A leucine on a helix of the target, a glyoxalase from Rhodospirillales, stood out in the binding site: a cluster of side chains from the starting 76-residue minibinder gathered around it. All structures and binding effects described here were computed, and none is an experimental observation.

Target sequence: MDDGLARRVTPLTVVADMAETVATYVALGFEPVESGDAGCVGLRAGPTYHVVATKSYMERQFSPLTVALLLDRTTPYVYVSSLDEAKARLSPMAAIVEQAAPGDGIREAVVETGGQLLVLAEKVPAEA

Starting binder: SLTDREKEFIRLFKEEFKEIKAKLENGKVGEEEREKLKQQLRNIVNLFRVFYKEVKSELFYNVLKDDYEEILEIIK

The two are predicted to dock like this:
Amino acid sequence: MDDGLARRVTPLTVVADMAETVATYVALGFEPVESGDAGCVGLRAGPTYHVVATKSYMERQFSPLTVALLLDRTTPYVYVSSLDEAKARLSPMAAIVEQAAPGDGIREAVVETGGQLLVLAEKVPAEA
Amino acid sequence: SLTDREKEFIRLFKEEFKEIKAKLENGKVGEEEREKLKQQLRNIVNLFRVFYKEVKSELFYNVLKDDYEEILEIIK
């Protein structure tokens, strides 16, 4: 049982076309793991993952403007136990760039601090 | 000159600001929705600041500075 706010971090790379990026990681020994959506692929290396998502996939969750900031970068994707608590603990120098509309099983926000972007994510517990 | 990435950001920024401004000018917008729209404007201001910090382009800044200042007046 984890009692910390930040639980896990996964690098997220956002690209217009993922084929070359995925091929690069596969050549390095990563194993592609499908997510159920062609616009998002997990790349496993041992117990760790790198996630590659297309611009189009990300635009379903965030505005095109937010996605333009994420495009062609790798951003930490941080799972937190509570998005509301994470937002409350943010430094006055940090800014919420966008919180995605509540989606299936996850709440996400893009945050900027010190010139860096983070994605904070809370998995919604399965109630039903 | 502007990079392709800068041109795309500018296009998207102006498009999103135009959409939010049109909603704010709709006479049917209640207080709660007006605050949500203003928060969206604060978000795109933050996006502009983040992107400008990264690209450090005077040309890019000058293209958006009037829109940026107008947004600041709206959310003041």

That leucine, Leu65, formed a nonpolar patch with target Pro64, Leu69 and Val97. The binder covered it with Phe9, Leu12 and Phe13 from helix 1 and Ile44, Leu47, Val50 and Phe51 from helix 2. Binder Lys53 and Glu54 made salt bridges with target Glu112 and Arg73, respectively.

## Round 1: Arg5

Mutating arginine 5 to asparagine was predicted to make the binder neither tighter nor looser than the starting design, which remained the lead. Arg5, in helix 1, sat near the like charge of target Arg73, whereas asparagine only grazed target Ala68 and Leu71. Removing the apparent repulsion brought no evident benefit.

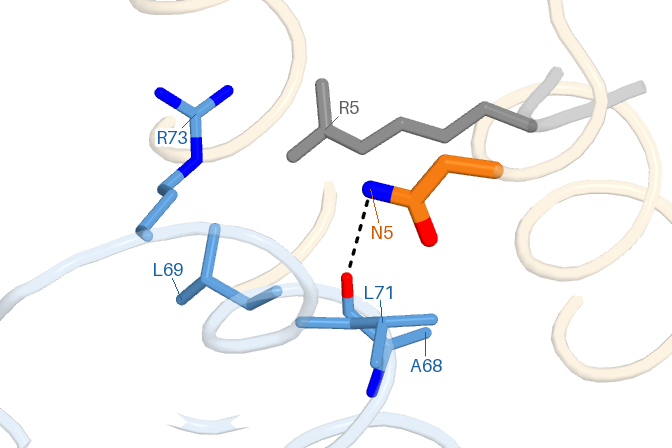
Arginine 5 (gray) to asparagine (orange), with target Ala68, Leu69, Leu71 and Arg73 in blue. These views use one predicted model apiece and draw its polar contacts as dashes; the discussion ignores those that don't recur across predictions.

## Round 2: Leu47

The leucine 47 to isoleucine variant was predicted to be a stronger binder and became the current lead. Both isomers rested against target Leu65, Thr66, Leu69 and Val97. With the partners unchanged, branching closer to the backbone may simply have fitted this surface better.

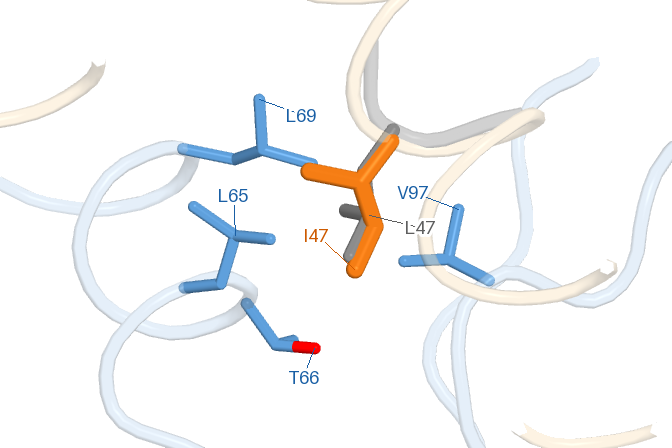
Leucine 47 to isoleucine, with target Leu65, Thr66, Leu69 and Val97.

## Round 3: Arg5

Relative to the current lead, the arginine 5 to phenylalanine mutant was predicted to bind worse. It had no reliable docked position, so what replaced the approach to target Arg73 was unclear. An aromatic ring may suit this partly polar edge less than arginine or asparagine.

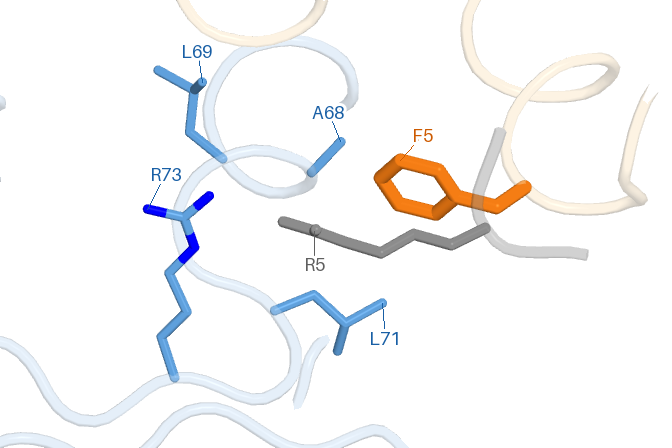
Arginine 5 to phenylalanine, with target Ala68, Leu69, Leu71 and Arg73.

## Round 4: Asn43 and Glu54

Mutating asparagine 43 to isoleucine and glutamate 54 to tyrosine made the binder, as modelled, looser than the current lead. In helix 2, Asn43 had brushed target Ile96 and Val97, and Glu54 had paired with target Arg73. The variant could not be placed with confidence. Loss of the salt bridge was a plausible cause, but neither mutation was tested alone.

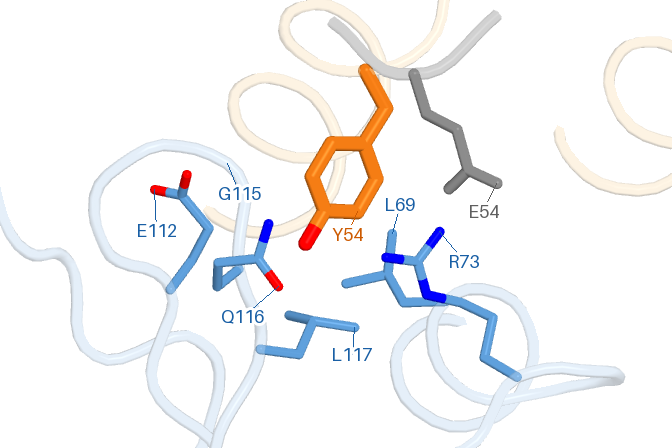
Glutamate 54 to tyrosine, with target Leu69, Arg73 and Glu112.

## Round 5: Gly27 and Val55

The variant combining glycine 27 to lysine with valine 55 to threonine was a much stronger predicted binder than the current lead, and both mutations were kept. Neither loop position 27 nor helix 2 position 55 touched the target consistently, before or after. Binder Asn43 gained a hydrogen bond to the backbone of target Glu98, suggesting an indirect effect that could not be assigned to either mutation.

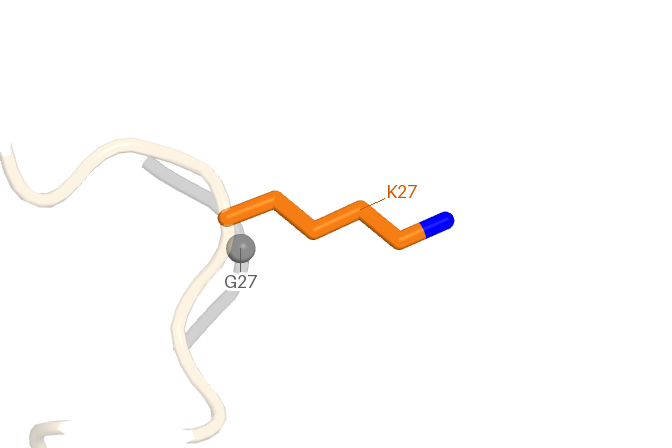
Glycine 27 to lysine, with the old binder overlaid on the new pose and no target residue near enough to draw.

## Round 6: Ile44

The isoleucine 44 to methionine mutant was predicted to bind about as well as the current lead and was not adopted. Both side chains reached target Leu65 from helix 2, so either nonpolar shape seemed adequate.

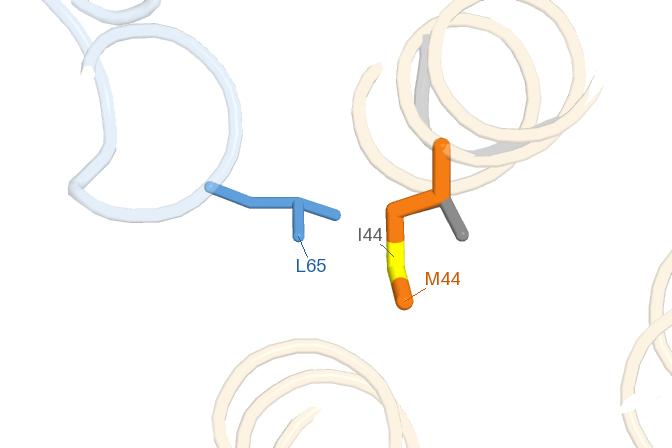
Isoleucine 44 to methionine, with target Leu65.

## Round 7: Phe13

Changing phenylalanine 13 to tryptophan loosened predicted binding relative to the current lead. Either ring lay against target Leu65, so the contacts did not explain the decline. The larger indole may have fitted less easily at this helix 1 position.

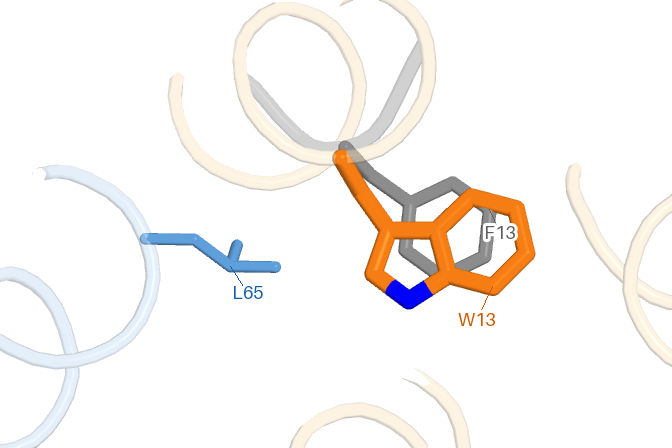
Phenylalanine 13 to tryptophan, with target Leu65.

## Round 8: Phe51

Set against the current lead, the phenylalanine 51 to tryptophan variant was modelled as a far weaker binder. Phe51, in helix 2, only skimmed target Leu69 in the lead, while tryptophan pressed against both Ala68 and Leu69. The extra bulk may have disturbed the seating of neighbouring side chains.

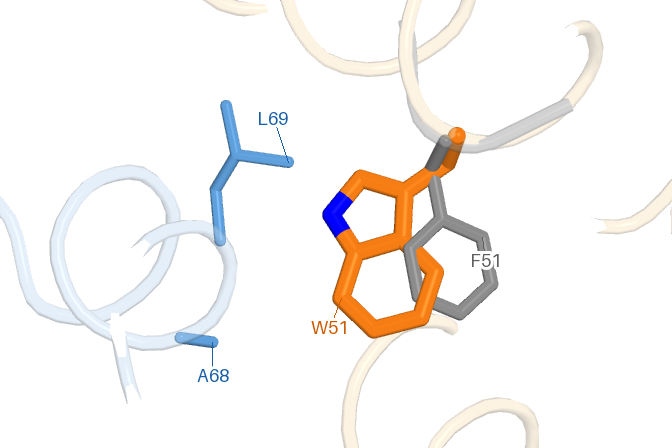
Phenylalanine 51 to tryptophan, with target Ala68 and Leu69.

## Round 9: Val50

Relative to the current lead, the valine 50 to arginine mutant was predicted to bind far worse. Valine, in helix 2, had nestled against target Leu69 and Glu112, and the mutant gave no dependable pose. Although arginine can pair with glutamate, this spot apparently favored a compact nonpolar group.

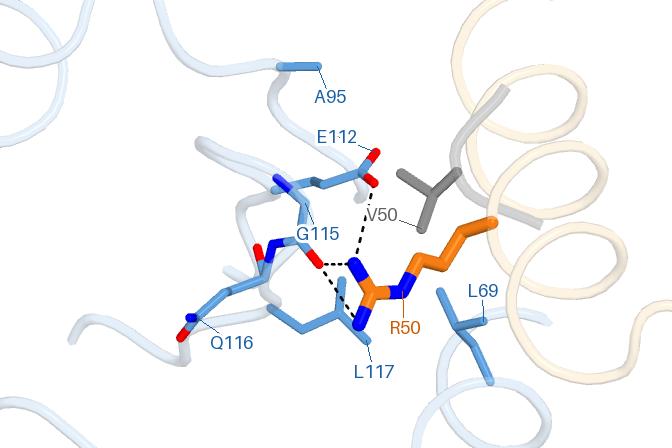
Valine 50 to arginine, with target Leu69, Ala95 and Glu112.

## Round 10: Arg5

Mutating arginine 5 to tryptophan made the binder, as modelled, much looser than the current lead. The like-charge approach to target Arg73 gave way to packing against target Ala68 and a hydrogen bond to its backbone. These seemingly favorable contacts left the loss unexplained, though both aromatic residues tried here fared poorly.

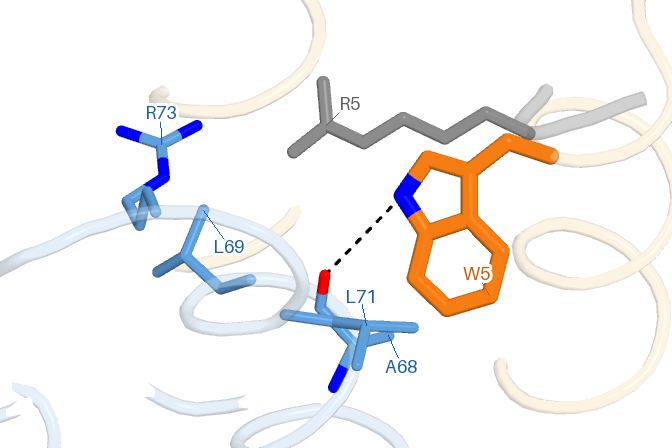
Arginine 5 to tryptophan, with target Ala68, Leu69, Leu71 and Arg73.

## Round 11: Ile47 and Lys53

The variant with isoleucine 47 to arginine and lysine 53 to tyrosine was predicted to be a far weaker binder than the current lead. Its placement was uncertain. One mutation put a charge where isoleucine had covered target Leu65, Thr66, Leu69 and Val97, and the other removed the salt bridge to target Glu112. Either could have contributed.

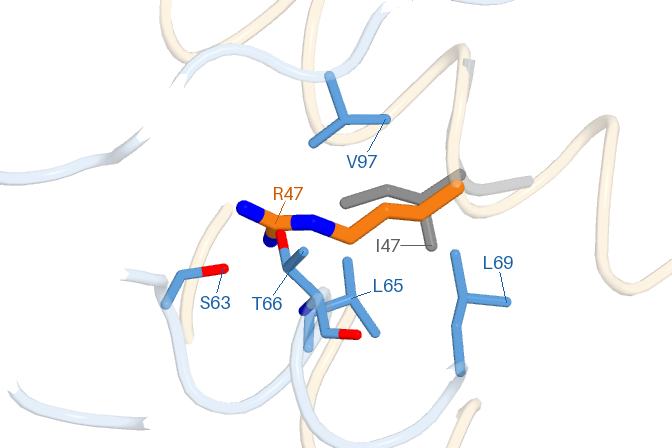
Isoleucine 47 to arginine, overlaid on the earlier design's pose, with target Leu65, Thr66, Leu69 and Val97.

## Round 12: Asn46 and Ile47

With asparagine 46 to glycine and isoleucine 47 to arginine, the design was computed to bind far worse than the current lead. Asn46 had contacted target Ala95 and hydrogen-bonded to the Ile96 backbone, but no trustworthy pose emerged for the mutant. The recurrence of Arg47 suggested that the nonpolar patch disfavored charge, although glycine would also forfeit the asparagine's contacts and could destabilize helix 2.

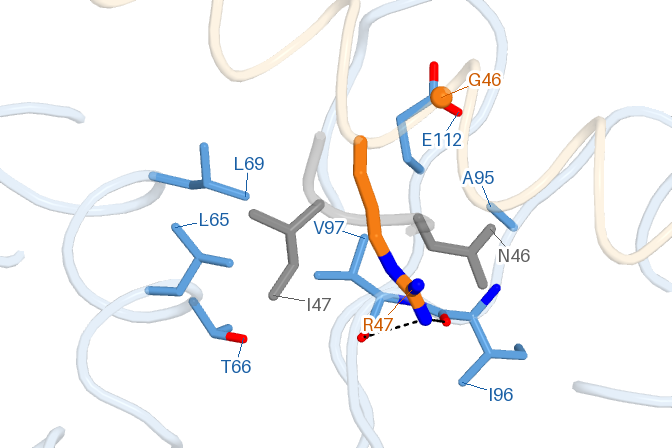
Asparagine 46 to glycine and isoleucine 47 to arginine, with target Leu65, Leu69, Ala95, Ile96 and Val97.

## Round 13: Phe9

Changing phenylalanine 9 to threonine left predicted binding neither tighter nor looser, and the current lead stood. The ring had packed against target Leu65 from helix 1, whereas threonine made only glancing contact with Leu65 and Ala68. An aromatic group thus seemed dispensable here.

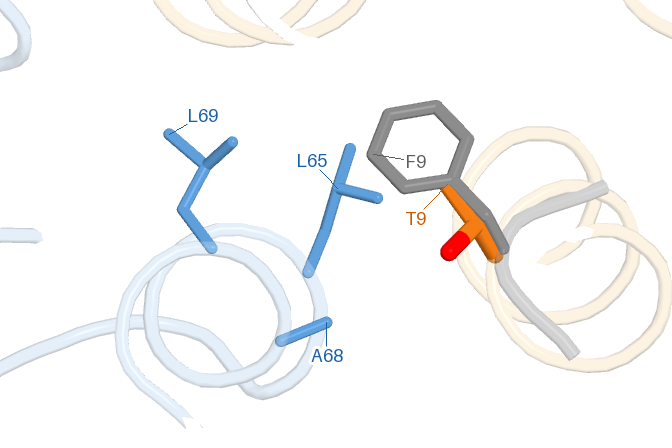
Phenylalanine 9 to threonine, with target Leu65, Ala68 and Leu69.

## Round 14: Phe13 and Lys53

The variant carrying phenylalanine 13 to asparagine and lysine 53 to serine was a weaker predicted binder than the current lead. Asn13 still met target Leu65, but Ser53 scarcely reached target Glu112. Binder Arg49 gained a hydrogen bond to the backbone of target Met93, which apparently did not offset the lost salt bridge, the more polar contact with Leu65, or both.

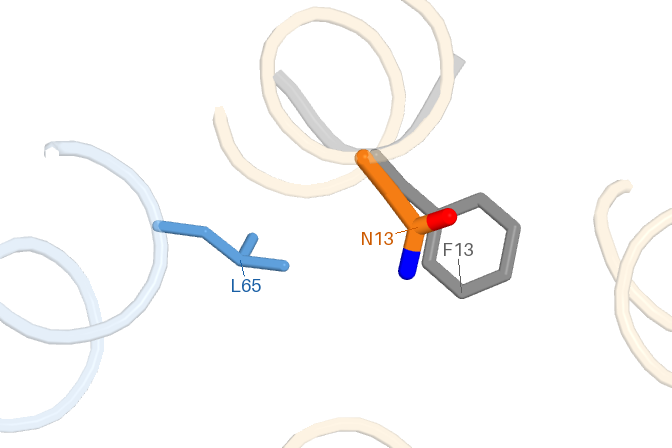
Phenylalanine 13 to asparagine, with target Leu65.

## Round 15: Leu12

Relative to the current lead, the leucine 12 to valine mutant was predicted to bind far worse. Contact with target Pro64 and Leu65 persisted, but binder Asn43 lost its hold on target Val97 and the Glu98 backbone, and binder Asn46 no longer packed against target Ala95. Meanwhile, binder Arg5 settled against target Arg73, and binder Glu8 formed a salt bridge with target Lys55, whose like charge lay near binder Arg11. The shorter side chain may have tilted the binder toward helix 1 at the expense of helix 2.

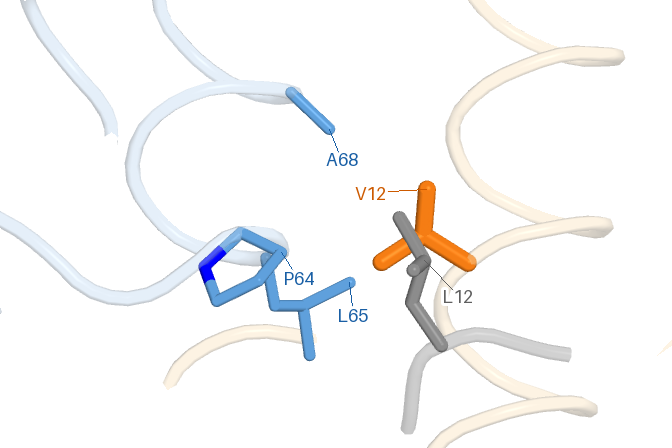
Leucine 12 to valine, with target Pro64, Leu65 and Ala68.

## Round 16: Phe9

Mutating phenylalanine 9 to methionine was predicted to make the binder tighter than the current lead, and the mutation was kept. Methionine preserved the contact with target Leu65 and added one with Ala68. Its flexible chain may have followed the helix surface better than a rigid ring or a short threonine.

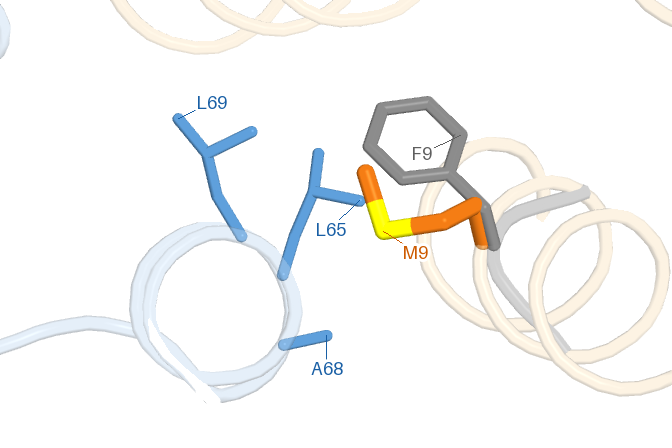
Phenylalanine 9 to methionine, with target Leu65, Ala68 and Leu69.

## The resulting design

The best design carried Met9, Lys27, Ile47 and Thr55. It had a confidently modelled interface and was predicted to bind far better than the starting design.

Final binder: SLTDREKEMIRLFKEEFKEIKAKLENKKVGEEEREKLKQQLRNIVNIFRVFYKETKSELFYNVLKDDYEEILEIIK

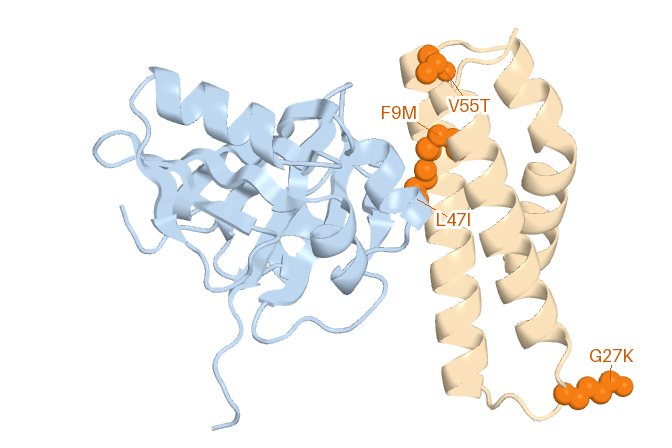
The final complex, with the target in pale blue, the binder in pale orange and the mutated side chains as orange spheres.

## What the predictions favored

The predictions favored a closely fitted nonpolar face over target Leu65 and Leu69. On the binder, this meant flexible methionine at 9, leucine at 12, phenylalanine at 13 and 51, isoleucine or methionine at 44, isoleucine at 47 and compact valine at 50. Around it, binder Asn43 and Asn46 hydrogen-bonded to the backbone of a target strand, while binder Lys53 and Glu54 complemented target Glu112 and Arg73, although none of these four was mutated alone. Lys27 and Thr55, tested only as a pair, appeared to help from outside the interface.

The models disfavored aromatic residues at binder position 5, tryptophan at 13 or 51, shortening Leu12 to valine, and arginine at 50 and probably 47. Every variant that removed either salt bridge was also predicted to bind more weakly.